# A nanobody against peptidyl-tRNA hydrolase

The target was peptidyl-tRNA hydrolase from *Rhodosorus marinus*.

Target sequence: MVAFLRSTGTSLVLRQSGQICPRRKINIMSAAGSLDEEPMLQYVLVRRDLMTDMQWPLGSVITQGVHAAVGALWTYREHEDTKKYCSQSGGLETSASFSGDISDQMHTVVLGAKNEAELIKLAETLDNADKSYALWREHPENICTALATKPYHKSEIQPYFKKFRLLK

Starting nanobody, numbered sequentially along the chain: EVQLVESGGGLVQAGGSLRLSCAASGSTSNIMDIGWYRQAPGKQRVVVASIIGKRILYYSNSVKGRFTISRDNAKNTVYLQMNSLKPEDTAVYYCWLKTYDDRDYWGQGTQVTVSS

The predicted pose of the binder on its target:
Amino acid sequence: MVAFLRSTGTSLVLRQSGQICPRRKINIMSAAGSLDEEPMLQYVLVRRDLMTDMQWPLGSVITQGVHAAVGALWTYREHEDTKKYCSQSGGLETSASFSGDISDQMHTVVLGAKNEAELIKLAETLDNADKSYALWREHPENICTALATKPYHKSEIQPYFKKFRLLK
Amino acid sequence: EVQLVESGGGLVQAGGSLRLSCAASGSTSNIMDIGWYRQAPGKQRVVVASIIGKRILYYSNSVKGRFTISRDNAKNTVYLQMNSLKPEDTAVYYCWLKTYDDRDYWGQGTQVTVSS
């Protein structure tokens, strides 16, 4: 049997700058002892002006964050960080129930962006730092509404989100 | 305050290729998104491809793998390379941009017709 090996590269979003920054080198250098002990986080950023200025119903606004979060997890589903974040080794042996173990390990932080411009500026910052994320574009309005990172260890990703507040 | 001029439309056989160009002029330092919409006869205008911010690319599912959007920042020009064209790609193609202060600008459109 011929084994097919695929190099795990950077973000799935094409970057014209052509950078290649293997995440493993960063993890090895900065987090070798803390990878298994540091919390895994997924950041979700949703535009506040959807509610305040555009008067979208609450369910529609929540859906934007859900789309971005699911999109990030699915796009990066083969990444070891995503597998670790989504897996629940202790609780998934039961047939149909959702385990409390997965909820204890699946930390999601939902923050608010002022508007589309602020969301796009963050996306560019993450792109320049070679971070993996999904940006959700809603149709038919053709506007970006939400962004979510793939799961990361807290120290790897938190600095990019310091200026944002929890979505209220 | 921003003007958009499209070129490159025309008639092409299925399987063929066409390249659209859109030159932006005026107050171009505030562009957030730039790209292409299309409107088929009797249908709504829909996004085809765009460049969001400096280099984030978006493609609609119907054109992924066949169309390539690109930008020459020195010329303030965006291009749409359309390969493997199909009759369902027949539409008026509009250049579009959106500024960081939430203003939209549209070109006048260029007809693309793909014959079978």
């Amino acid at each position: 049997m011929v084994a097919f090996l695929r190099s795990t590269g950077t973000s799935l979003v094409l970057r014209q700058s052509g950078q290649i920054c293997p995440r493993r080198k960063i993890n090895i250098m900065s987090a070798a002892g803390s990878l298994d002990e540091e919390p895994m986080l997924q950041y979700v950023l949703v535009r506040r002006d959807l509610m305040t200025d555009m008067q979208w119903p609450l369910g529609s606004v929540i859906t934007q964050g859900v789309h971005a979060a699911v999109g990030a997890l699915w796009t990066y589903r083969e990444h070891e960080d995503t597998k670790k974040y989504c897996s629940q080794s202790g609780g998934l042996e039961t047939s149909a129930s959702f385990s409390g173990d997965i909820s204890d390990q699946m930390h999601t932080v939902v923050l608010g962006a002022k508007n589309e411009a602020e969301l796009i500026k963050l996306a560019e910052t993450l792109d320049n730092a070679d971070k993996s994320y999904a940006l959700w574009r809603e149709h038919p309005e053709n506007i970006c509404t939400a962004l979510a990172t793939k799961p990361y260890h807290k120290s790897e990703i938190q600095p990019y989100f310091k200026k944002f507040r929890l979505l209220k | 305050e921003v003007q958009l001029v499209e070129s490159g439309g025309g008639l092409v056989q299925a399987g063929g290729s066409l390249r659209l160009s859109c030159a932006a002029s005026g107050s171009t330092s505030n562009i957030m998104d730039i790209g292409w919409y299309r409107q088929a006869p009797g249908k709504q205008r829909v996004v085809v491809a765009s460049i969001i911010g400096k280099r984030i690319l978006y493609y609609s599912n119907s054109v992924k793998g066949r169309f390539t959007i690109s930008r020459d920042n020195a010329k303030n020009t965006v291009y749409l390379q359309m390969n493997s064209l199909k009759p369902e790609d027949t539409a008026v193609y509009y250049c579009w941009l959106k500024t960081y202060d939430d203003r939209d600008y549209w070109g006048q459109g260029t007809q693309v017709t793909v014959s079978s």

Every structure and outcome here was predicted by computer, and none was measured at the bench.

## 1. Tyr100His

The first template was the starting nanobody, whose CDR3 residue Tyr100 lay against Ala117 and Lys121 on a target helix. Taken on its own, Tyr100His was predicted to disfavor binding. The mutant could not be placed reliably on the target. The smaller, more polar imidazole probably covered the alanine methyl and the lysine's hydrocarbon stem less well.

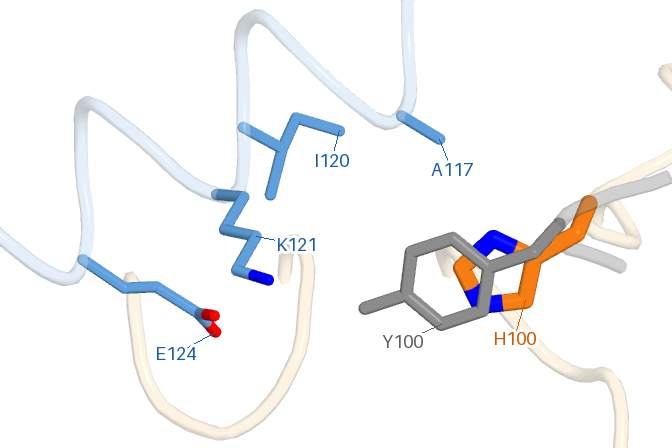
Tyr100His, with the old side chain in gray, the new one in orange, and target residues Ala117, Ile120, Lys121 and Glu124 in blue. In every panel, a dashed line is a polar contact in that particular model; only those that persist from model to model count as bonds in the text.

## 2. Asp33Val/Tyr100Val

The binder's Asp33, in CDR1, formed a salt bridge with target Arg137 while lying near the like-charged Glu116; Tyr100 rested on the helix. What Asp33Val/Tyr100Val produced was much weaker predicted binding. No dependable binding mode emerged. Valine can supply neither a charge nor a broad ring, so either edit could have been responsible.

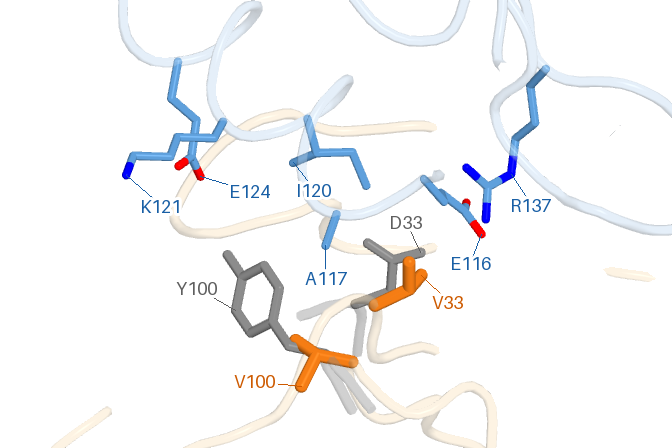
Asp33Val and Tyr100Val, with target residues including Glu116, Ala117, Lys121 and Arg137.

## 3. Thr28Ile/Tyr59Arg

Neither Thr28 in CDR1 nor Tyr59 in CDR2 touched the target consistently. The computed effect of Thr28Ile/Tyr59Arg was favorable for binding, and this mutant became the template. The new side chains also stayed clear of the target. Elsewhere, binder Tyr37 and Tyr58 lost hydrogen bonds to target Asn142 and His139, respectively, and binder Ile52 ceased to pack against Arg137. The contacts did not explain the gain.

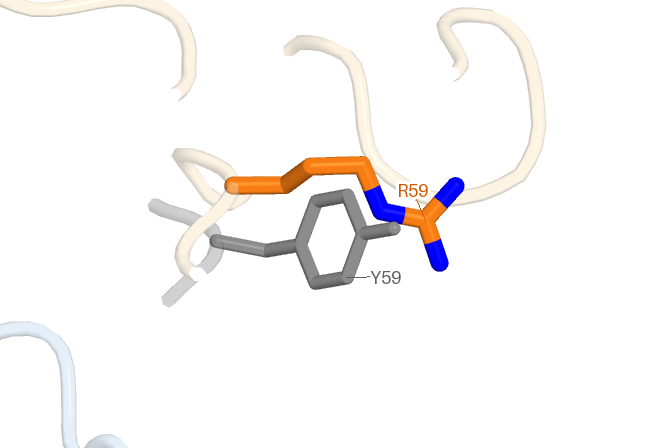
Tyr59Arg, with no target residue near enough to be drawn.

## 4. Gly53Ala/Lys54Ser/Ile56Lys

In CDR2, Gly53 grazed target Ile120 and Glu124, the Lys54 backbone hydrogen-bonded to Glu124, and Ile56 nestled against Ala123, Glu124 and Asp127. Relative to the template, Gly53Ala/Lys54Ser/Ile56Lys greatly weakened the modelled association. The mutant's position was uncertain. A methyl at 53 may have crowded the helix, or lysine may have packed poorly in place of isoleucine, but the three effects could not be separated.

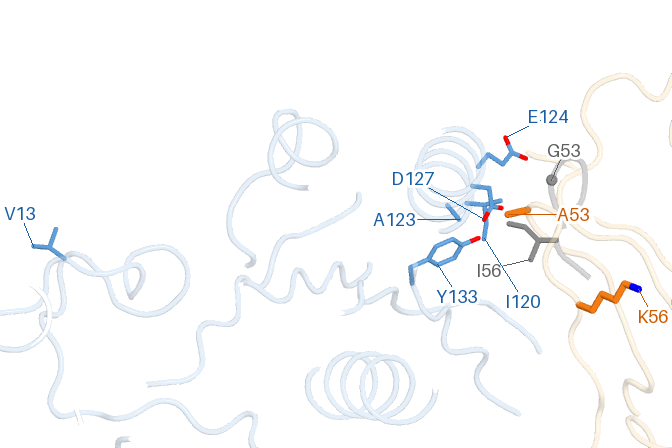
Gly53Ala and Ile56Lys, with target residues including Ile120, Ala123, Glu124 and Asp127.

## 5. Tyr100Met

In this template, binder Tyr100 hydrogen-bonded to target Glu124 as well as covering Ala117 and Lys121. Tyr100Met sharply weakened predicted binding and left no trustworthy model of the complex. Methionine is hydrophobic but has no ring or hydroxyl. Together with the histidine result, this suggested that the site preferred a broad aromatic face with a polar tip long enough to reach the glutamate.

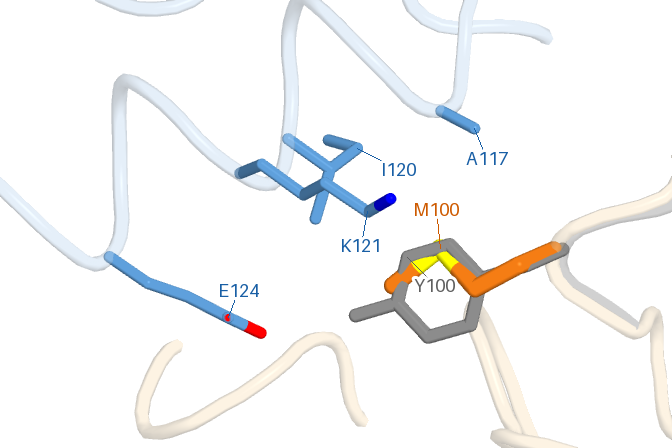
Tyr100Met beside target Ala117, Ile120, Lys121 and Glu124.

## 6. Ser50Thr/Gly53Ala/Tyr100Asp

The binder's Ser50, in CDR2, brushed target Arg137, while Gly53 and Tyr100 both met the helix bearing Glu124. Against the template, Ser50Thr/Gly53Ala/Tyr100Asp was predicted to make a far poorer binder. Its contacts could not be assigned with confidence. Losing the tyrosine may have sufficed, and aspartate would bring negative charge toward Glu124, although the other edits could have contributed.

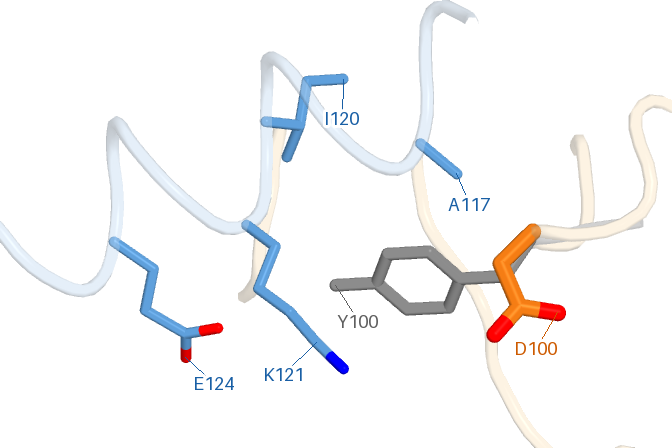
Tyr100Asp beside target Ala117, Ile120, Lys121 and Glu124.

## 7. Arg55Asp

Arg55, in CDR2, hydrogen-bonded to target Asn128 and the backbone of Asp127. By itself, Arg55Asp appeared to disfavor binding in the model. The aspartate only skimmed Asp127, and both bonds were gone; binder Asp102 also no longer lay near target Glu116. A short acid was presumably a poor substitute for a long hydrogen-bond donor at an acidic patch.

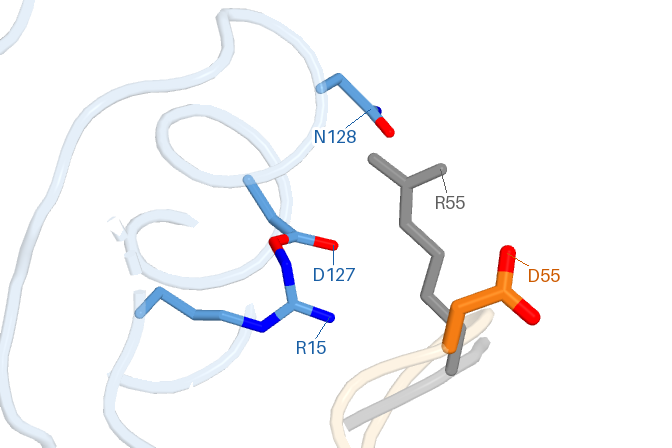
Arg55Asp near target Arg15, Asp127 and Asn128.

## 8. Asp33Asn/Gly53Asp/Arg55Pro

Binder Asp33 paired with target Arg137, Gly53 lay lightly against Ile120 and Glu124, and Arg55 bonded to Asp127 and Asn128. Asp33Asn/Gly53Asp/Arg55Pro produced much weaker computed binding, with no credible placement on the target. Each edit offered a possible cause: asparagine removed the charge facing Arg137, aspartate added an acid near Glu124, and proline removed the arginine's donors while constraining the loop.

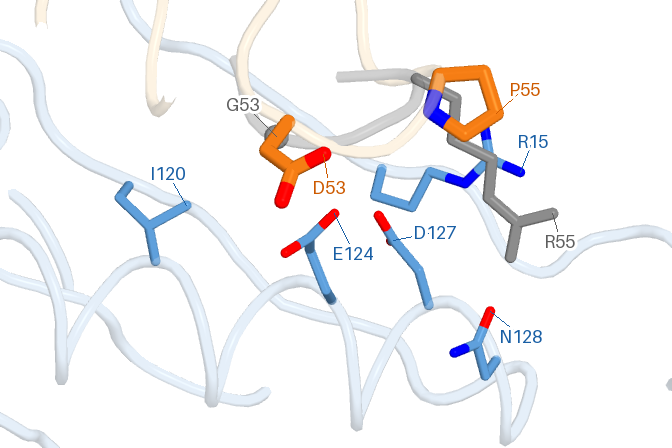
Gly53Asp and Arg55Pro, with the mutant overlaid on the template's pose, near target Ile120, Glu124, Asp127 and Asn128.

## 9. Arg55Glu

The template's Arg55 still donated hydrogen bonds to target Asp127 and Asn128. The predicted effect of Arg55Glu was unfavorable for binding. Glutamate made no lasting contact, although binder Tyr37 regained its hydrogen bond to target Asn142. Being one methylene longer than aspartate did not rescue the acid, which suggested that charge and donor groups mattered here, and not reach alone.

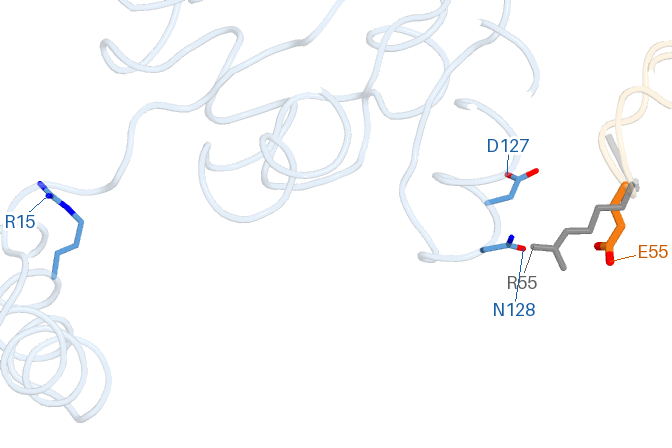
Arg55Glu near target Arg15, Asp127 and Asn128.

## 10. Asp33Phe/Arg55Lys

Binder Asp33 and Arg55 held target Arg137 and the Asp127–Asn128 patch, respectively. Compared with the template, Asp33Phe/Arg55Lys severely weakened the predicted association. The binding mode was left unresolved. Phenylalanine put a bulky, uncharged ring where a salt bridge had been, a plausible cause. Lysine kept the positive charge at 55, but its adequacy could not be judged in such company.

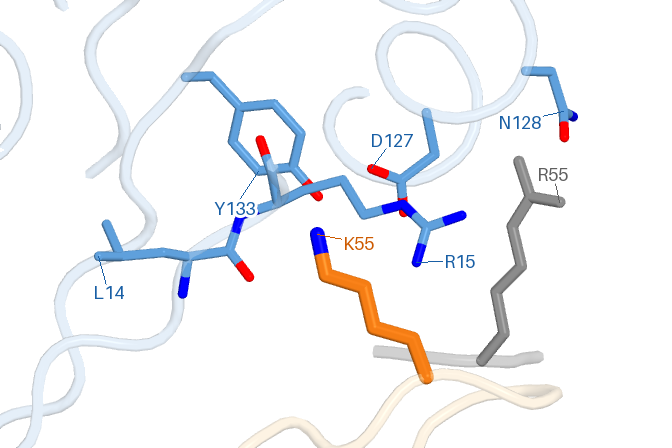
Arg55Lys, with the mutant overlaid on the template's pose, near target residues including Arg15, Asp127 and Asn128.

## 11. Asp33Glu/Arg59Tyr/Arg103Lys

Binder Asp33 formed its salt bridge with target Arg137, whereas Arg59 and the CDR3 residue Arg103 had no regular partner. Asp33Glu/Arg59Tyr/Arg103Lys improved predicted binding and became the template, restoring the original tyrosine at 59.

Glu33 kept the salt bridge despite lying near target Glu116, and Tyr59 and Lys103 remained off the interface. Binder Tyr58 recovered its hydrogen bond to target His139, and binder Asp102 was no longer close to Glu116. The longer acid may have met Arg137 more comfortably, but no mutant isolated its contribution.

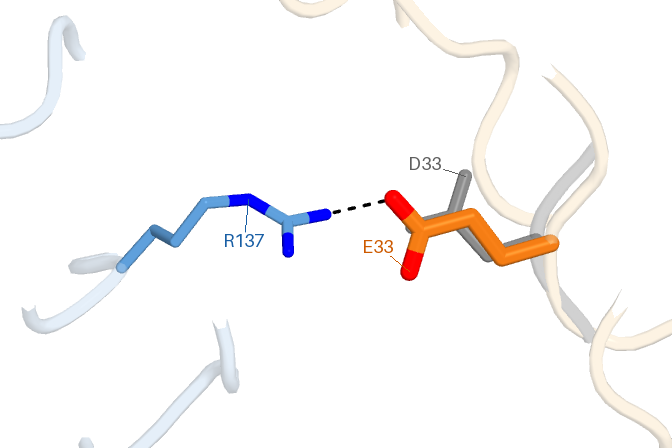
Asp33Glu beside target Arg137.

## 12. Arg55Leu/Leu57Lys

Binder Arg55 now formed a salt bridge with target Asp127 as well as bonding to its backbone; Leu57, also in CDR2, made no persistent contact. Arg55Leu/Leu57Lys was expected to leave a much poorer binder than the template.

Leu55 merely grazed target Arg15 and Asp127, and Lys57 found no partner. Binder Ile56 exchanged packing against target Ala123 for Leu135, while Tyr37 lost its packing against Asn142. The missing ion pair was a likely contributor, though the lysine may have added to the cost.

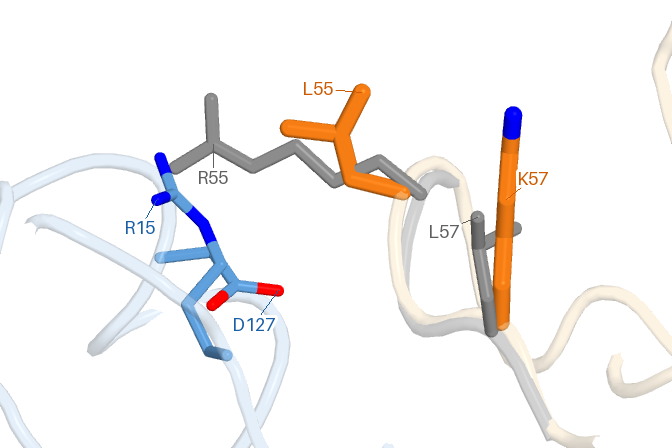
Arg55Leu and Leu57Lys, with the template overlaid on the mutant's pose, near target Arg15 and Asp127.

## 13. Asp102Gly

Asp102, in CDR3, had no stable target contact in this template, although it had earlier approached target Glu116. Taken alone, Asp102Gly appeared roughly neutral for predicted binding, and the template was retained. Glycine made no contact either. The acid evidently contributed little, whether as attraction or repulsion.

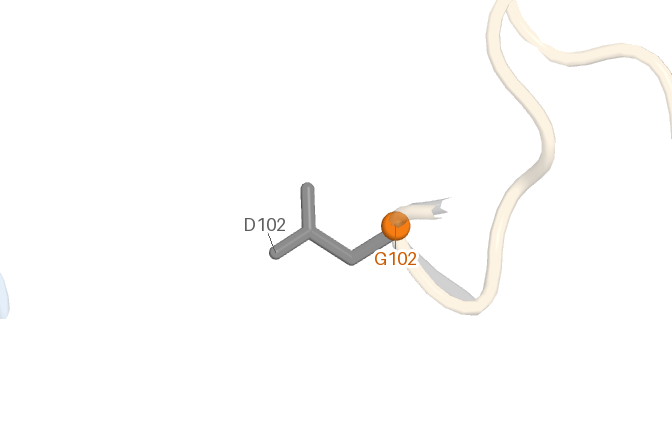
Asp102Gly, with no target residue near enough to be drawn.

## 14. Arg55Phe

Binder Arg55 engaged both the carboxylate and the backbone of target Asp127. What Arg55Phe produced in the model was weaker binding. The ring made no sustained contact with the target. Bulk without charge or hydrogen-bond donors apparently served this polar patch no better than the acids had.

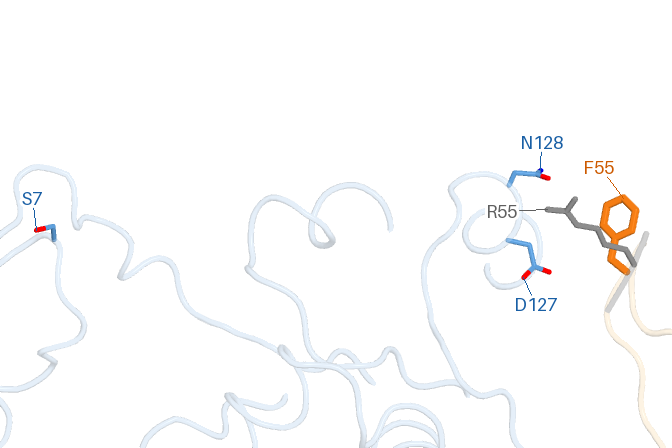
Arg55Phe near target Ser7, Asp127 and Asn128.

## 15. Leu57Thr

The binder's Leu57 had no consistent partner on the target. The computed effect of Leu57Thr was favorable for binding, and the mutant became the template.

Thr57 likewise made no steady contact, but the interface changed around it. Binder Arg55 gained a salt bridge to target Asp130, Ile52 packed against Glu124, and Tyr37 hydrogen-bonded to Asn142, while the Lys54 backbone bond to Glu124 was lost. The benefit was probably indirect: the small, β-branched threonine may have altered how CDR2 settled against the target.

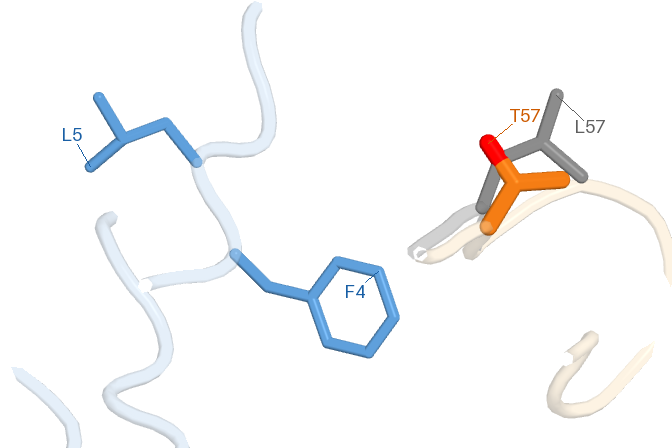
Leu57Thr with target Phe4 and Leu5.

## 16. Arg55Gln/Thr57Ile/Tyr58Trp

Binder Arg55 bridged target Asp127 and Asp130, Thr57 was unengaged, and Tyr58 lay against Arg137 and His139, hydrogen-bonding to the latter. Relative to the template, Arg55Gln/Thr57Ile/Tyr58Trp weakened the predicted association.

The binder shifted on the target. Gln55 only brushed Asp127 and Asn128, Ile57 stayed unengaged, and Trp58 kept the packing but not the hydrogen bond. At target Glu124, the Lys54 backbone bond returned and the Ile52 packing disappeared. The lost polar interactions at 55 and 58 plausibly explained the decline, in unknown proportions.

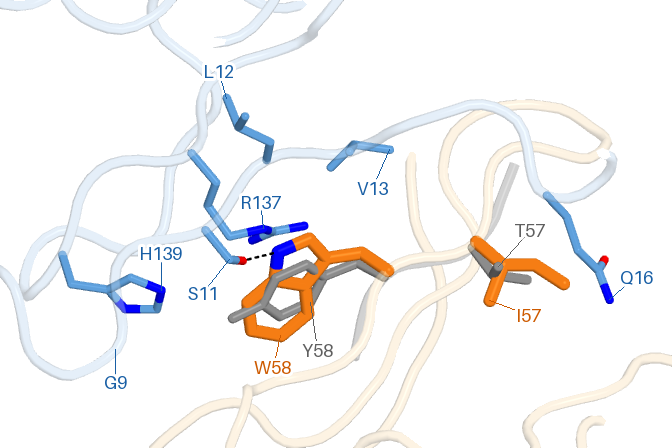
Thr57Ile and Tyr58Trp, with the template overlaid on the mutant's pose, near target residues including Val13, Arg137 and His139.

## 17. Lys98Asn

Lys98, in CDR3, formed a salt bridge with target Glu116. Lys98Asn greatly weakened predicted binding. The short, neutral asparagine made no steady contact, and binder Asp102, which lay near Glu116 in this template, no longer did so. The lysine probably served both as an ion pair and as a counterweight to the binder's own acids around Glu116.

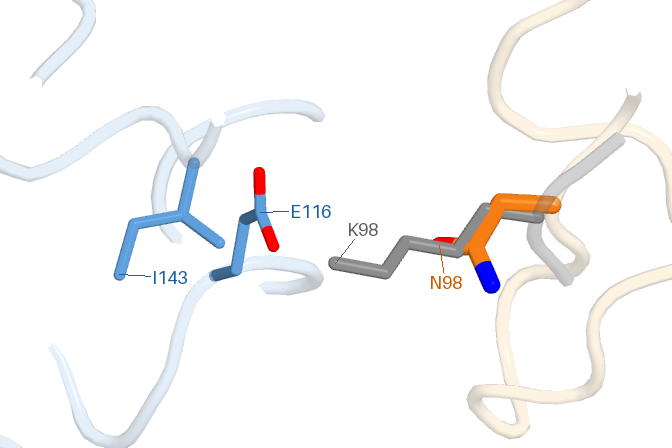
Lys98Asn near target Glu116 and Ile143.

## 18. Ser50Lys/Thr57Arg

Binder Ser50 touched target Arg137 only lightly, and Thr57 had no regular contact. Against the template, Ser50Lys/Thr57Arg was predicted to give a far poorer binder. No reliable arrangement of the complex was found. Lysine may have crowded and repelled Arg137, or arginine may have undone the indirect benefit of Thr57.

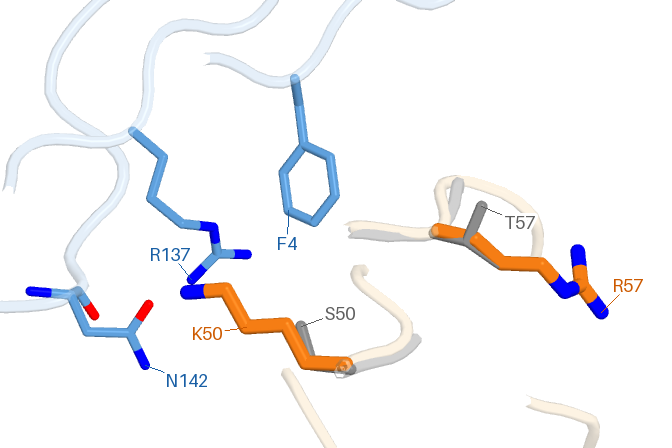
Ser50Lys and Thr57Arg, with the mutant overlaid on the template's pose, near target Phe4, Arg137 and Asn142.

## The resulting design

Mutant 15 was the best overall. It differed from the start by Thr28Ile/Asp33Glu/Leu57Thr/Arg103Lys and was predicted to bind far better, with a confidently modelled interface.

Final sequence: EVQLVESGGGLVQAGGSLRLSCAASGSISNIMEIGWYRQAPGKQRVVVASIIGKRITYYSNSVKGRFTISRDNAKNTVYLQMNSLKPEDTAVYYCWLKTYDDKDYWGQGTQVTVSS

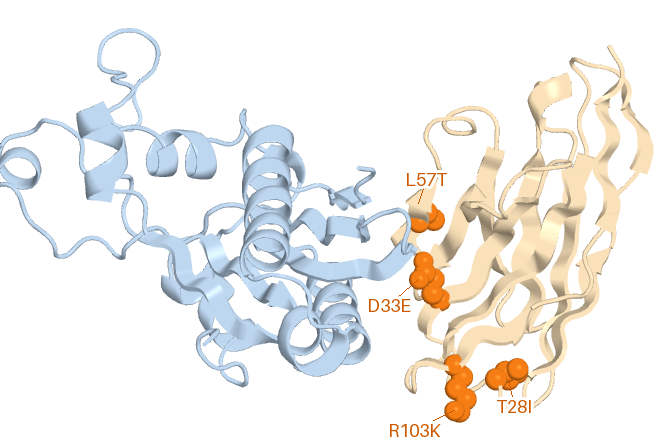
The whole final complex, with the target in pale blue, the binder in pale orange, and side chains that differ from the start as orange spheres.

## What the predictions favor

The predictions favored three charge pairs: binder Lys98 with target Glu116, Arg55 with Asp127 and Asp130, and an acid at 33 with Arg137. Single edits supported the first two. The case for the third, and for glutamate over aspartate, rested on combined edits.

Along the target helix, they favored tyrosine at binder position 100, covering Ala117 and Lys121 and bonding to Glu124. Binder Met32, Ile52 and Ile56 supplied further hydrophobic packing on that helix, Tyr58 met target Arg137 and His139, and framework residues Tyr37 and Val47 met Asn142. None of these six was tested alone. Just outside the interface, threonine was preferred to leucine at 57, while 102 tolerated glycine.

The changes to avoid were those that replaced Tyr100, shortened and neutralized Lys98, or put an acid or a hydrophobic side chain at 55. Removing the charge at 33 or enlarging Ser50 or Gly53 also called for caution, since every mutant that did so had much weaker predicted binding, though always alongside other edits.